Antibody variants against a DUF985 domain-containing protein

The target is a DUF985 domain-containing protein: MPLTAEQIIEMLELSPHPEGGHYRQTWAADAPEGTRPAGTCIYFLLKAGEQSHWHRVDAAEIWLWHAGAPLVLSLSATDEGPKQDLPLGPDLAAGERPQLVVPPGHWQAARSTGDWTLVSCTVSPGFRFEGFTLAPPEFDIP

The starting antibody Fv, numbered sequentially along each chain: VH: QVQLVQSGAEVKKPGASVKVSCKAFGYTFTYYDIHWVRQAPGQGLEWVGWISPDSGKTNYAQKFQGRVTMTRDTSISTAYMELSRLRSDDTAVYYCARLEEEMKKLDIWGQGTMVTVSS VL: DIQMTQSPSSVSASVGDRVTIACRASESKKIFVNWYQQRPGKAPQLLIYATRRLQSGVPSRFSGSGSGTDFTLTINSLQPEDFATYYCQQASKEPVTFGGGTKLEIK

The predicted pose of the binder on its target:
């Protein structure tokens, strides 16, 4: 029997993220005091019906598919769109890719296409909250 | 049932040392840094330092450099803070707390350990 | 180090009141704050992180706001259990630094 989302959350010790879904930071590059790390990495899990709400970061972010259903990653360089929907997943023949890059400052949002999707997300240079912007709940990009 | 449980209150004389323990329950001890924060009676919160249970790496506030040593024993999921050459203004409640790294939040705190330094 | 200046140092209020507590950072930009509640004789507890996000289990009458160097914690419709001391903590740089605290007392 495949794992449930709740089992994965428990096994990987994931916590709710402000954007939606569940995460845990697994790595941050060493850096001298007061300097930004070269990179960070998290596990990230989205369940059916959950969304990673529109957000942006001040650095490049790479989404890496690991397991579960494919995920739709939506991107936009602008508030007005139109957005680009990209399938993150293992089925290369169907046009899915297991690795997708979000350029710095671009809006991004995501949803699973099944019961759950497990990914890693890297941010380079490393994630910092002052570089993170979460859109209001009603914000959407056509 | 995620919690941090600290050792009991201590009464010490000036010049002595104290070692406070902080045991983690309900989560993987090596995943989160442990921060130490103290609070003198009637006063605010003062950061002492942190330890990475995974690597043993530490970082101490300048005020405590040379007097504080933080250690851990991963086999029993326990962090320690030792403060030496105690003086009366070290009288405080000493807290351990775990840090969630991405949001820099201290999301679980121990109950505190009162250390009283009196002649 | 980023210094956090909290005001007022104490405030008296009644059940049902709205209270706002301020916190100012010594640096001019890119500061994010967390807020903690400490009841007498208890450890601090996280209320707000990332300037305005509620920690799981925290009542919606608590809210945080601010940007730049100026941050606030607002408690709408005070309840008896809200009489405590509140601390801000900057969440942007090491070393971790706290505001001096605001004691909220029953009028």
């Amino acid at each position: 029997m495949p794992l449930t989302a709740e089992q994965i959350i428990e096994m990987l010790e994931l916590s709710p993220h402000p954007e939606g879904g569940h995460y845990r930071q697994t790595w941050a590059a060493d850096a001298p005091e007061g300097t930004r790390p070269a990179g960070t990495c998290i596990y990230f899990l989205l369940k059916a019906g959950e969304q990673s709400h529109w957000h942006r970061v001040d650095a490049a972010e790479i989404w890496l598919w690991h397991a579960g259903a494919p995920l739709v990653l939506s991107l936009s360089a602008t508030d007005e769109g139109p957005k680009q929907d990209l399938p993150l997943g293992p089925d290369l023949a169907a046009g899915e890719r297991p690795q997708l890059v979000v350029p710095p400052g671009h809006w991004q949002a995501a949803r699973s296409t099944g019961d759950w999707t497990l990914v890693s997300c890297t941010v380079s240079p490393g994630f910092r909250f002052e570089g993170f912007t979460l859109a209001p709940p009603e914000f959407d990009i056509p | 049932q995620v919690q941090l449980v600290q050792s009991g209150a201590e009464v010490k004389k000036p010049g002595a040392s104290v070692k406070v323990s902080c045991k983690a329950f309900g989560y993987t001890f090596t995943y989160y840094d442990i921060h130490w924060v103290r609070q003198a009676p009637g006063q605010g919160l003062e950061w002492v330092g942190w330890i990475s249970p995974d690597s043993g790496k530490t970082n101490y506030a300048q005020k405590f450099q040379g007097r504080v040593t933080m250690t851990r024993d991963t086999s029993i999921s326990t962090a320690y803070m030792e403060l030496s050459r105690l003086r009366s203004d070290d009288t405080a409640v000493y807290y351990c707390a775990r840090l969630e790294e991405e949001m820099k939040k201290l999301d679980i705190w121990g109950q505190g350990t009162m250390v009283t330094v009196s002649s | 180090d980023i210094q956090m200046t909290q005001s007022p140092s104490s405030v008296s209020a009644s059940v049902g009141d709205r209270v706002t507590i301020a916190c100012r950072a010594s640096e001019s930009k890119k500061i994010f704050v967390n807020w903690y509640q400490q009841r007498p004789g208890k450890a601090p507890q996280l209320l707000i992180y990332a300037t305005r996000r509620l920690q799981s289990g925290v009542p919606s009458r608590f809210s945080g706001s601010g940007s730049g160097t100026d941050f606030t914690l607002t408690i709408n419709s005070l309840q008896p259990e809200d009489f405590a001391t509140y601390y801000c903590q900057q969440a942007s740089k090491e070393p971790v630094t706290f505001g001096g605290g605001t004691k909220l007392e029953i009028k």

Nothing here is measured in a lab: every structure and every effect on binding is a computer prediction.

1. VL R53 sits in CDR-L2 of the starting design, which cannot be placed reliably on the target, so its contacts are unknown. Would VL R53F tighten or loosen the grip? It is predicted to tighten it greatly, and this variant becomes the running best. The new ring lies against target P18, F129 and L134. These nonpolar residues probably suit phenylalanine better than a charged arginine, which is costly to take out of water.

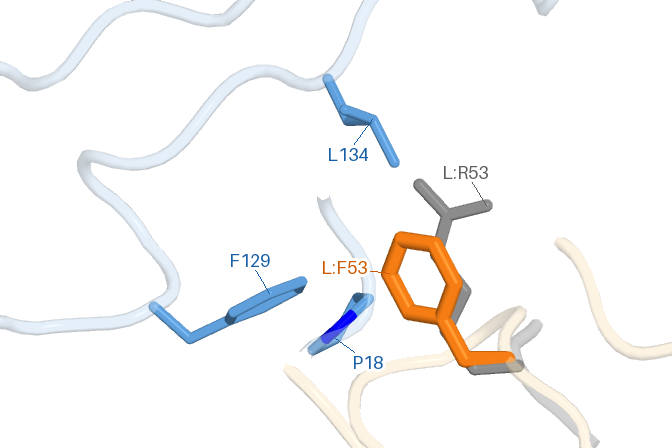
VL R53F beside target P18, F129 and L134, with the old side chain in gray, the new one in orange and target residues in blue. Only one of the repeated predictions is pictured each time, with dashes for its possible hydrogen bonds; the text counts only contacts that most of the models share.

2. VL S92, in CDR-L3, only grazes target E130. How does VL S92K look for binding? Unremarkable: predicted binding is about the same, and the mutation is not kept. Lysine could in principle pair with the glutamate, but it too only brushes target E130, so the added charge seems to go unused.

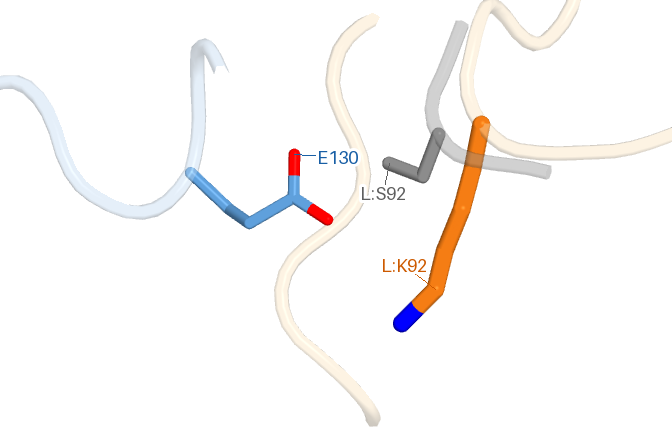
VL S92K with target E130.

3. VH E101, in CDR-H3, rests against target Q25. Is the VH E101P variant going to bind the target worse? No, it is predicted to bind better, and it becomes the running best. Proline keeps the contact, while neighboring VH E102 moves its hydrogen bond from target H17 to target Q25. Proline restricts the backbone, so it may hold the loop in a shape that fits this surface.

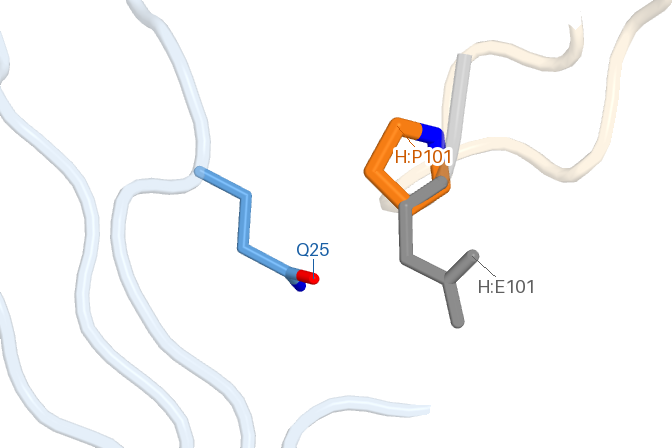
VH E101P with target Q25.

4. VH T28, in CDR-H1, hydrogen-bonds to target E13 through both its backbone and its side chain. Does VH T28R hurt binding? Yes, it hurts predicted binding, so threonine stays. Only the backbone bond survives, and arginine forms no salt bridge in exchange. The short threonine apparently places its hydroxyl just where the glutamate can use it.

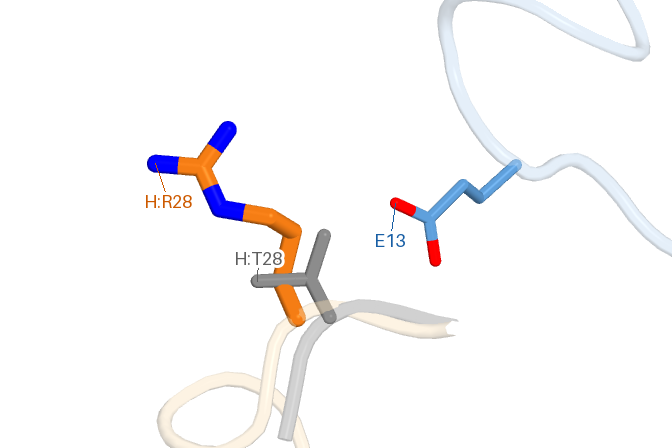
VH T28R with target E13.

5. VH Y31, in CDR-H1, lies against target E13 and R24, and VL A50, in CDR-L2, touches target F129. If VH Y31G + VL A50F were made, would binding suffer? Yes, it is expected to suffer badly, and both mutations are dropped. Glycine has no lasting contact, while VL F50 reaches target P18, F129, F132 and L134. Nearby, VL F53 loses target F129, VH M103 loses target H17, and VH E102 switches its hydrogen bond from target Q25 back to H17. New contacts from VH K57 to the backbone of target A31 and from VH K104 to target F129 do not compensate. The lost tyrosine, crowding by the new ring, or both could be responsible.

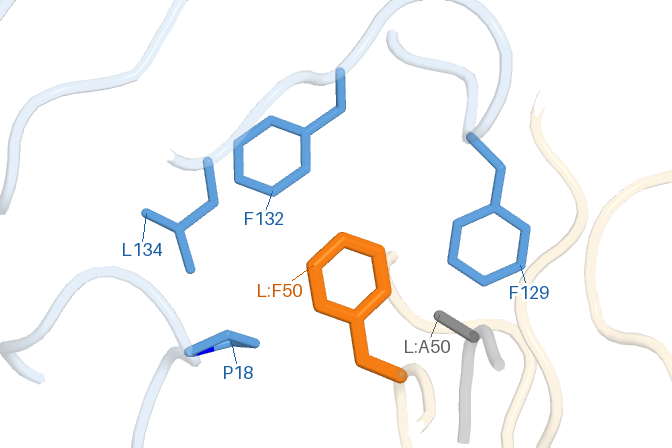
VL A50F with target P18, F129, F132 and L134.

6. VL F32, in CDR-L1, contacts target F129 and E130, while VL S92 has no stable contact in the running best. Does VL F32M + VL S92F make the antibody bind better? No, computed binding stays about the same, and neither mutation is kept. Methionine touches the same residues as the ring it replaces, and VL F92 only skims target E130. This suggests that VL position 32 need not be aromatic.

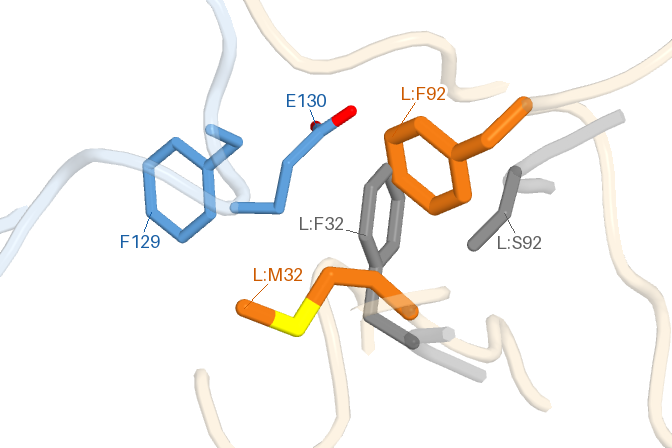
VL F32M + VL S92F with target F129 and E130.

7. VH Y31 leans on target E13 and R24. Would VH Y31F, which removes only its hydroxyl, tighten or loosen the grip? Likely neither, according to the prediction, and the running best stands. Phenylalanine keeps both contacts, so the ring appears to provide them with little help from the hydroxyl.

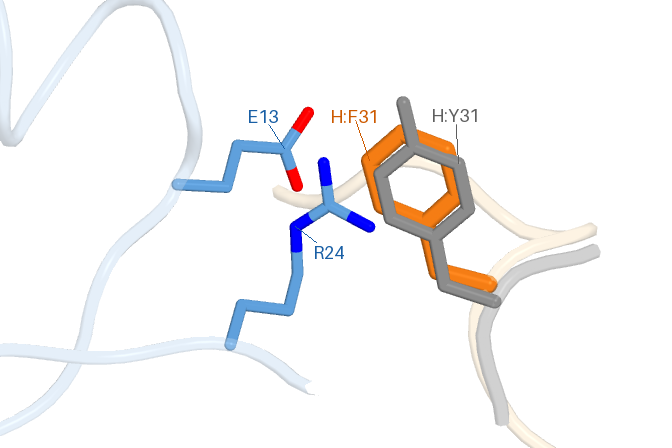
VH Y31F with target E13 and R24.

8. VL F53 covers target P18, F129 and L134. How does VL F53Y look for binding? Much the same, with modelled binding essentially unchanged, so phenylalanine stays. Tyrosine meets the same residues. The patch seems to accept either aromatic ring, with no evident gain or penalty from the hydroxyl.

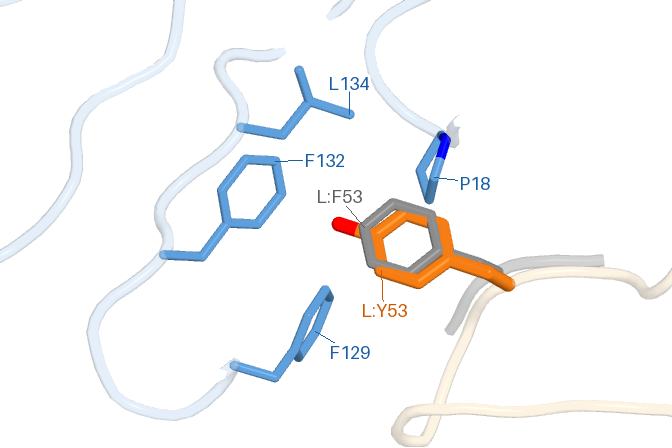
VL F53Y with target P18, F129, F132 and L134.

9. VH Y31 touches target E13 and R24, and VL F32 touches target F129 and E130. Is the VH Y31F + VL F32S variant going to bind worse? No, it is predicted to bind about equally, and it is not carried forward. VH F31 again preserves its contacts. VL S32 keeps target F129 but lets go of target E130, which now accepts a hydrogen bond from VL S92. That bond may offset the loss of the large ring.

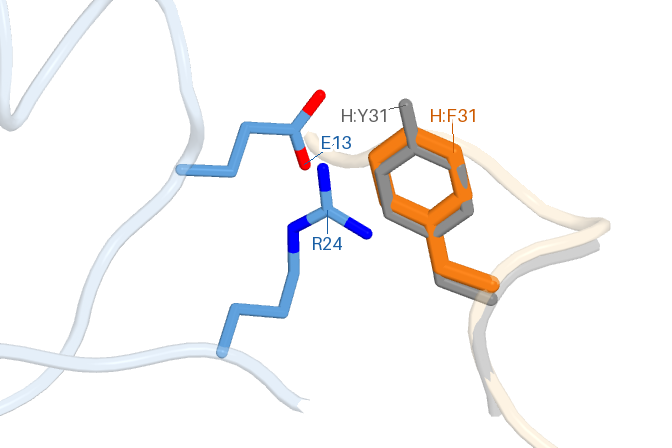
VH Y31F with target E13 and R24.

10. VH M103, in CDR-H3, lies among target H17, P18 and F129, and VL A50 also meets target F129. Does VH M103I + VL A50M hurt binding? Yes, predicted binding weakens, and the running best is retained. Isoleucine touches target P18 and Y23 but gives up H17 and F129, while VL M50 spreads over target P18, F129 and F132. VH K57 gains a salt bridge to target D30. As in variant 5, VL F53 loses target F129 and VH E102 trades target Q25 for H17. The repeated pattern hints that bulk at VL position 50 disturbs the fit, although neither variant tests this alone.

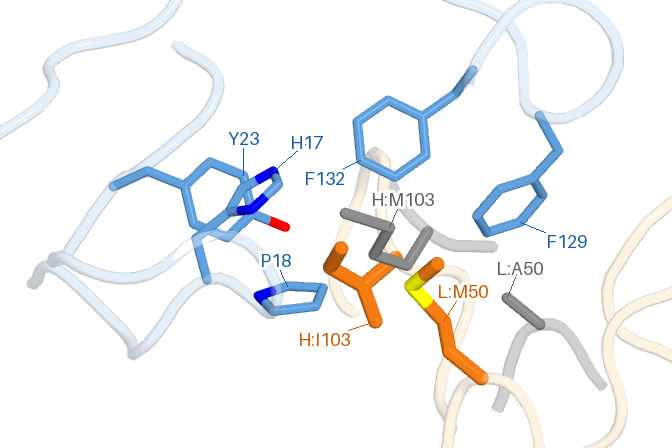
VH M103I + VL A50M with target H17, P18, Y23, F129 and F132.

11. The ring of VL F53 spans target P18, F129 and L134. If VL F53M were made, would binding suffer? Yes, it is expected to, and the mutation is discarded. Methionine holds on to target P18 alone. Since phenylalanine and tyrosine both cover the wider patch, a broad, flat ring probably matters here as well as nonpolar character.

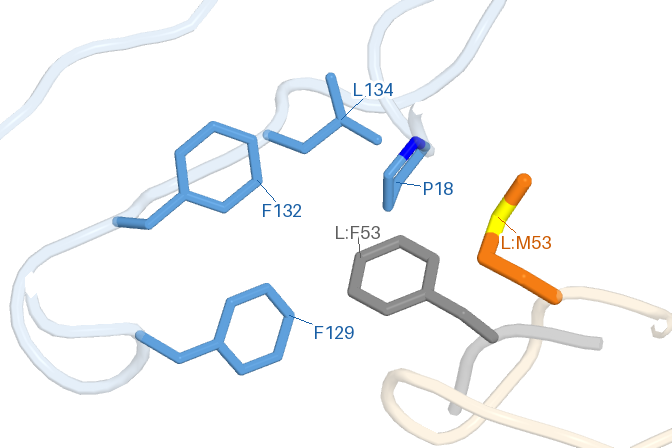
VL F53M with target P18, F129, F132 and L134.

12. VH S52, in CDR-H2, makes no persistent contact with the target. Does VH S52N make the antibody bind better? No, predicted binding stays about level, and serine remains. Asparagine does not engage the target either, which likely explains why exchanging these small polar residues matters so little.

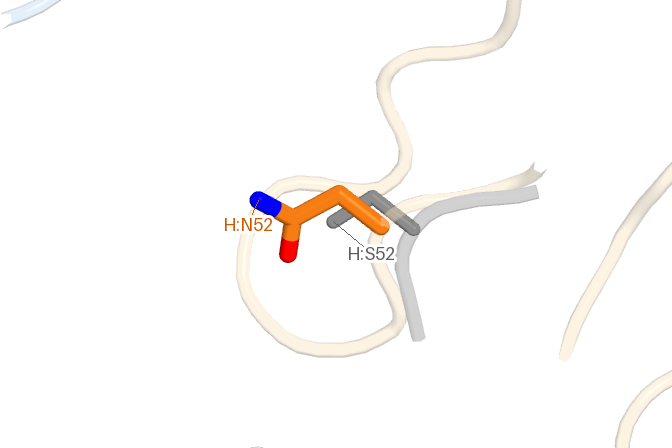
VH S52N, with no target residue near enough to be drawn.

13. VH Y32, in CDR-H1, only brushes target E13 and R24. Would VH Y32E tighten or loosen the grip? Neither, the prediction suggests, so the running best is unchanged. Glutamate has no lasting contact and does not pair with target R24. The tyrosine's glancing contacts were probably worth little.

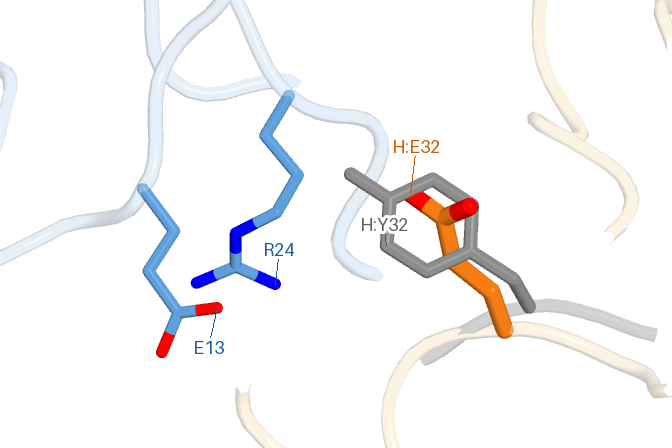
VH Y32E with target E13 and R24.

14. VH M103 contacts target H17, P18 and F129, and VL F32 contacts target F129 and E130. How does VH M103F + VL F32A look for binding? Promising: predicted binding improves, and both mutations enter the running best. VH F103 keeps the methionine's partners and adds target Y23 and F127. VL A32 retains target F129, and VL S92 hydrogen-bonds to target E130, as it does in variant 9. VH K104 also picks up target F129, while VL F53 shifts from target F129 to F132. A ring plausibly suits the largely aromatic surroundings of VH position 103, and the alanine may make room, but their contributions cannot be separated.

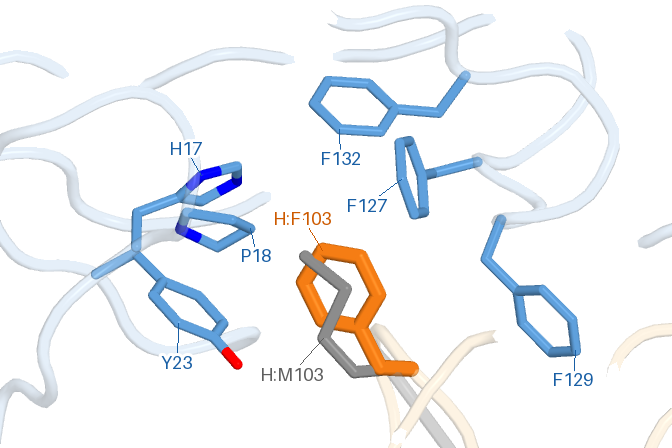
VH M103F with target H17, P18, Y23, F127, F129 and F132.

15. VL S92 now hydrogen-bonds to target E130. Is the VL S92N variant going to bind worse? No, about equally by prediction, and serine is kept. Asparagine loses that bond but touches target F129, and VL R52 gains a hydrogen bond to the backbone of target L134. The losses and gains may roughly cancel.

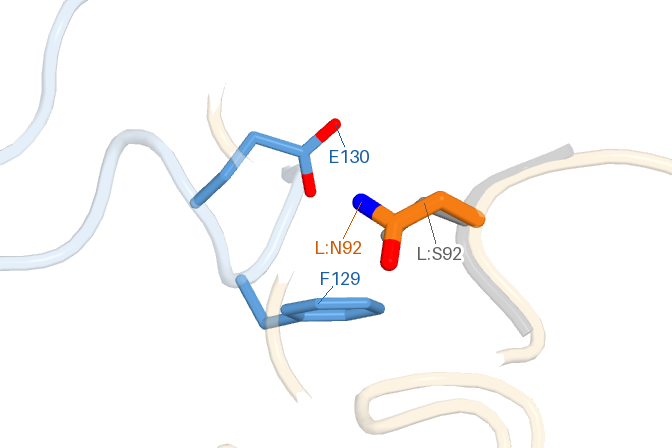
VL S92N with target F129 and E130.

16. VH E102, in CDR-H3, sits against target Y23 and F127 and hydrogen-bonds to target Q25. Does VH E102Y hurt binding? Yes, it is predicted to hurt severely, and glutamate stays. The antibody can no longer be placed reliably on the target, so there are no new contacts to explain the result. Tyrosine may be too bulky for the site or unable to reproduce the glutamate's hydrogen bond.

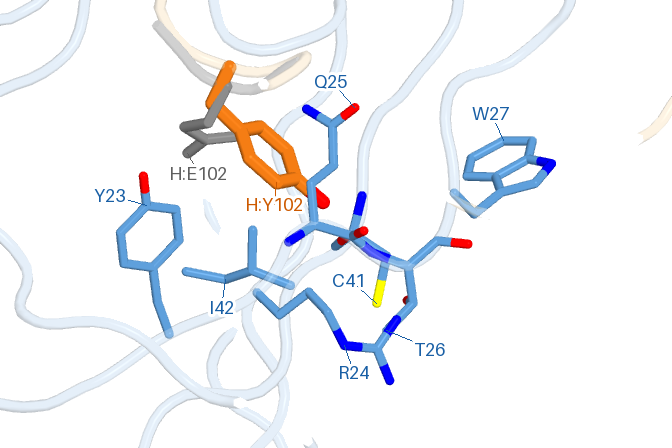
VH E102Y laid onto the earlier design's pose, with target Y23, R24, Q25, T26, W27, C41 and I42.

The best design overall is variant 14, which carries VH E101P + VH M103F + VL F32A + VL R53F. It is predicted to bind far better than the starting design, and its interface is modelled with confidence.

Its sequence is: VH: QVQLVQSGAEVKKPGASVKVSCKAFGYTFTYYDIHWVRQAPGQGLEWVGWISPDSGKTNYAQKFQGRVTMTRDTSISTAYMELSRLRSDDTAVYYCARLEPEFKKLDIWGQGTMVTVSS VL: DIQMTQSPSSVSASVGDRVTIACRASESKKIAVNWYQQRPGKAPQLLIYATRFLQSGVPSRFSGSGSGTDFTLTINSLQPEDFATYYCQQASKEPVTFGGGTKLEIK

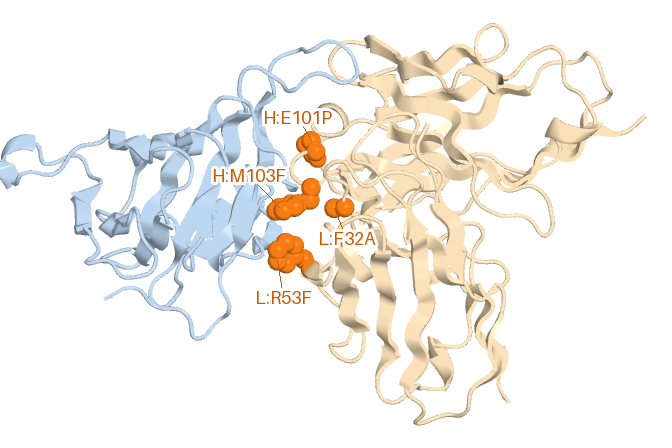
The whole final complex, with the target in pale blue, the binder in pale orange and the side chains that differ from the start as orange spheres.

Against this target, the predictions favor aromatic rings on the nonpolar surface around target P18 and F129. The clearest case is VL position 53, where phenylalanine and tyrosine do about equally well, methionine does worse and arginine far worse. Phenylalanine at VH position 103, reaching target Y23 and F127, is favored together with a small alanine at VL position 32.

The rest of the CDR-H3 contact surface centers on target Y23 and Q25. Here the predictions favor proline at VH position 101 and glutamate at VH position 102, which hydrogen-bonds to target Q25. VH E100 hydrogen-bonds to target Y23, though no variant tests it. In CDR-H1, they favor keeping VH T28 for its hydrogen bonds to target E13, and they accept either tyrosine or phenylalanine at VH position 31. The substitutions tried at VH positions 32 and 52 and VL position 92 make little difference.

The predictions argue against tyrosine at VH position 102, arginine at VH position 28 and loss of the ring at VL position 53. With less certainty, because these mutations come only in pairs, they also argue against enlarging VL A50, reducing VH Y31 to glycine and placing isoleucine at VH position 103.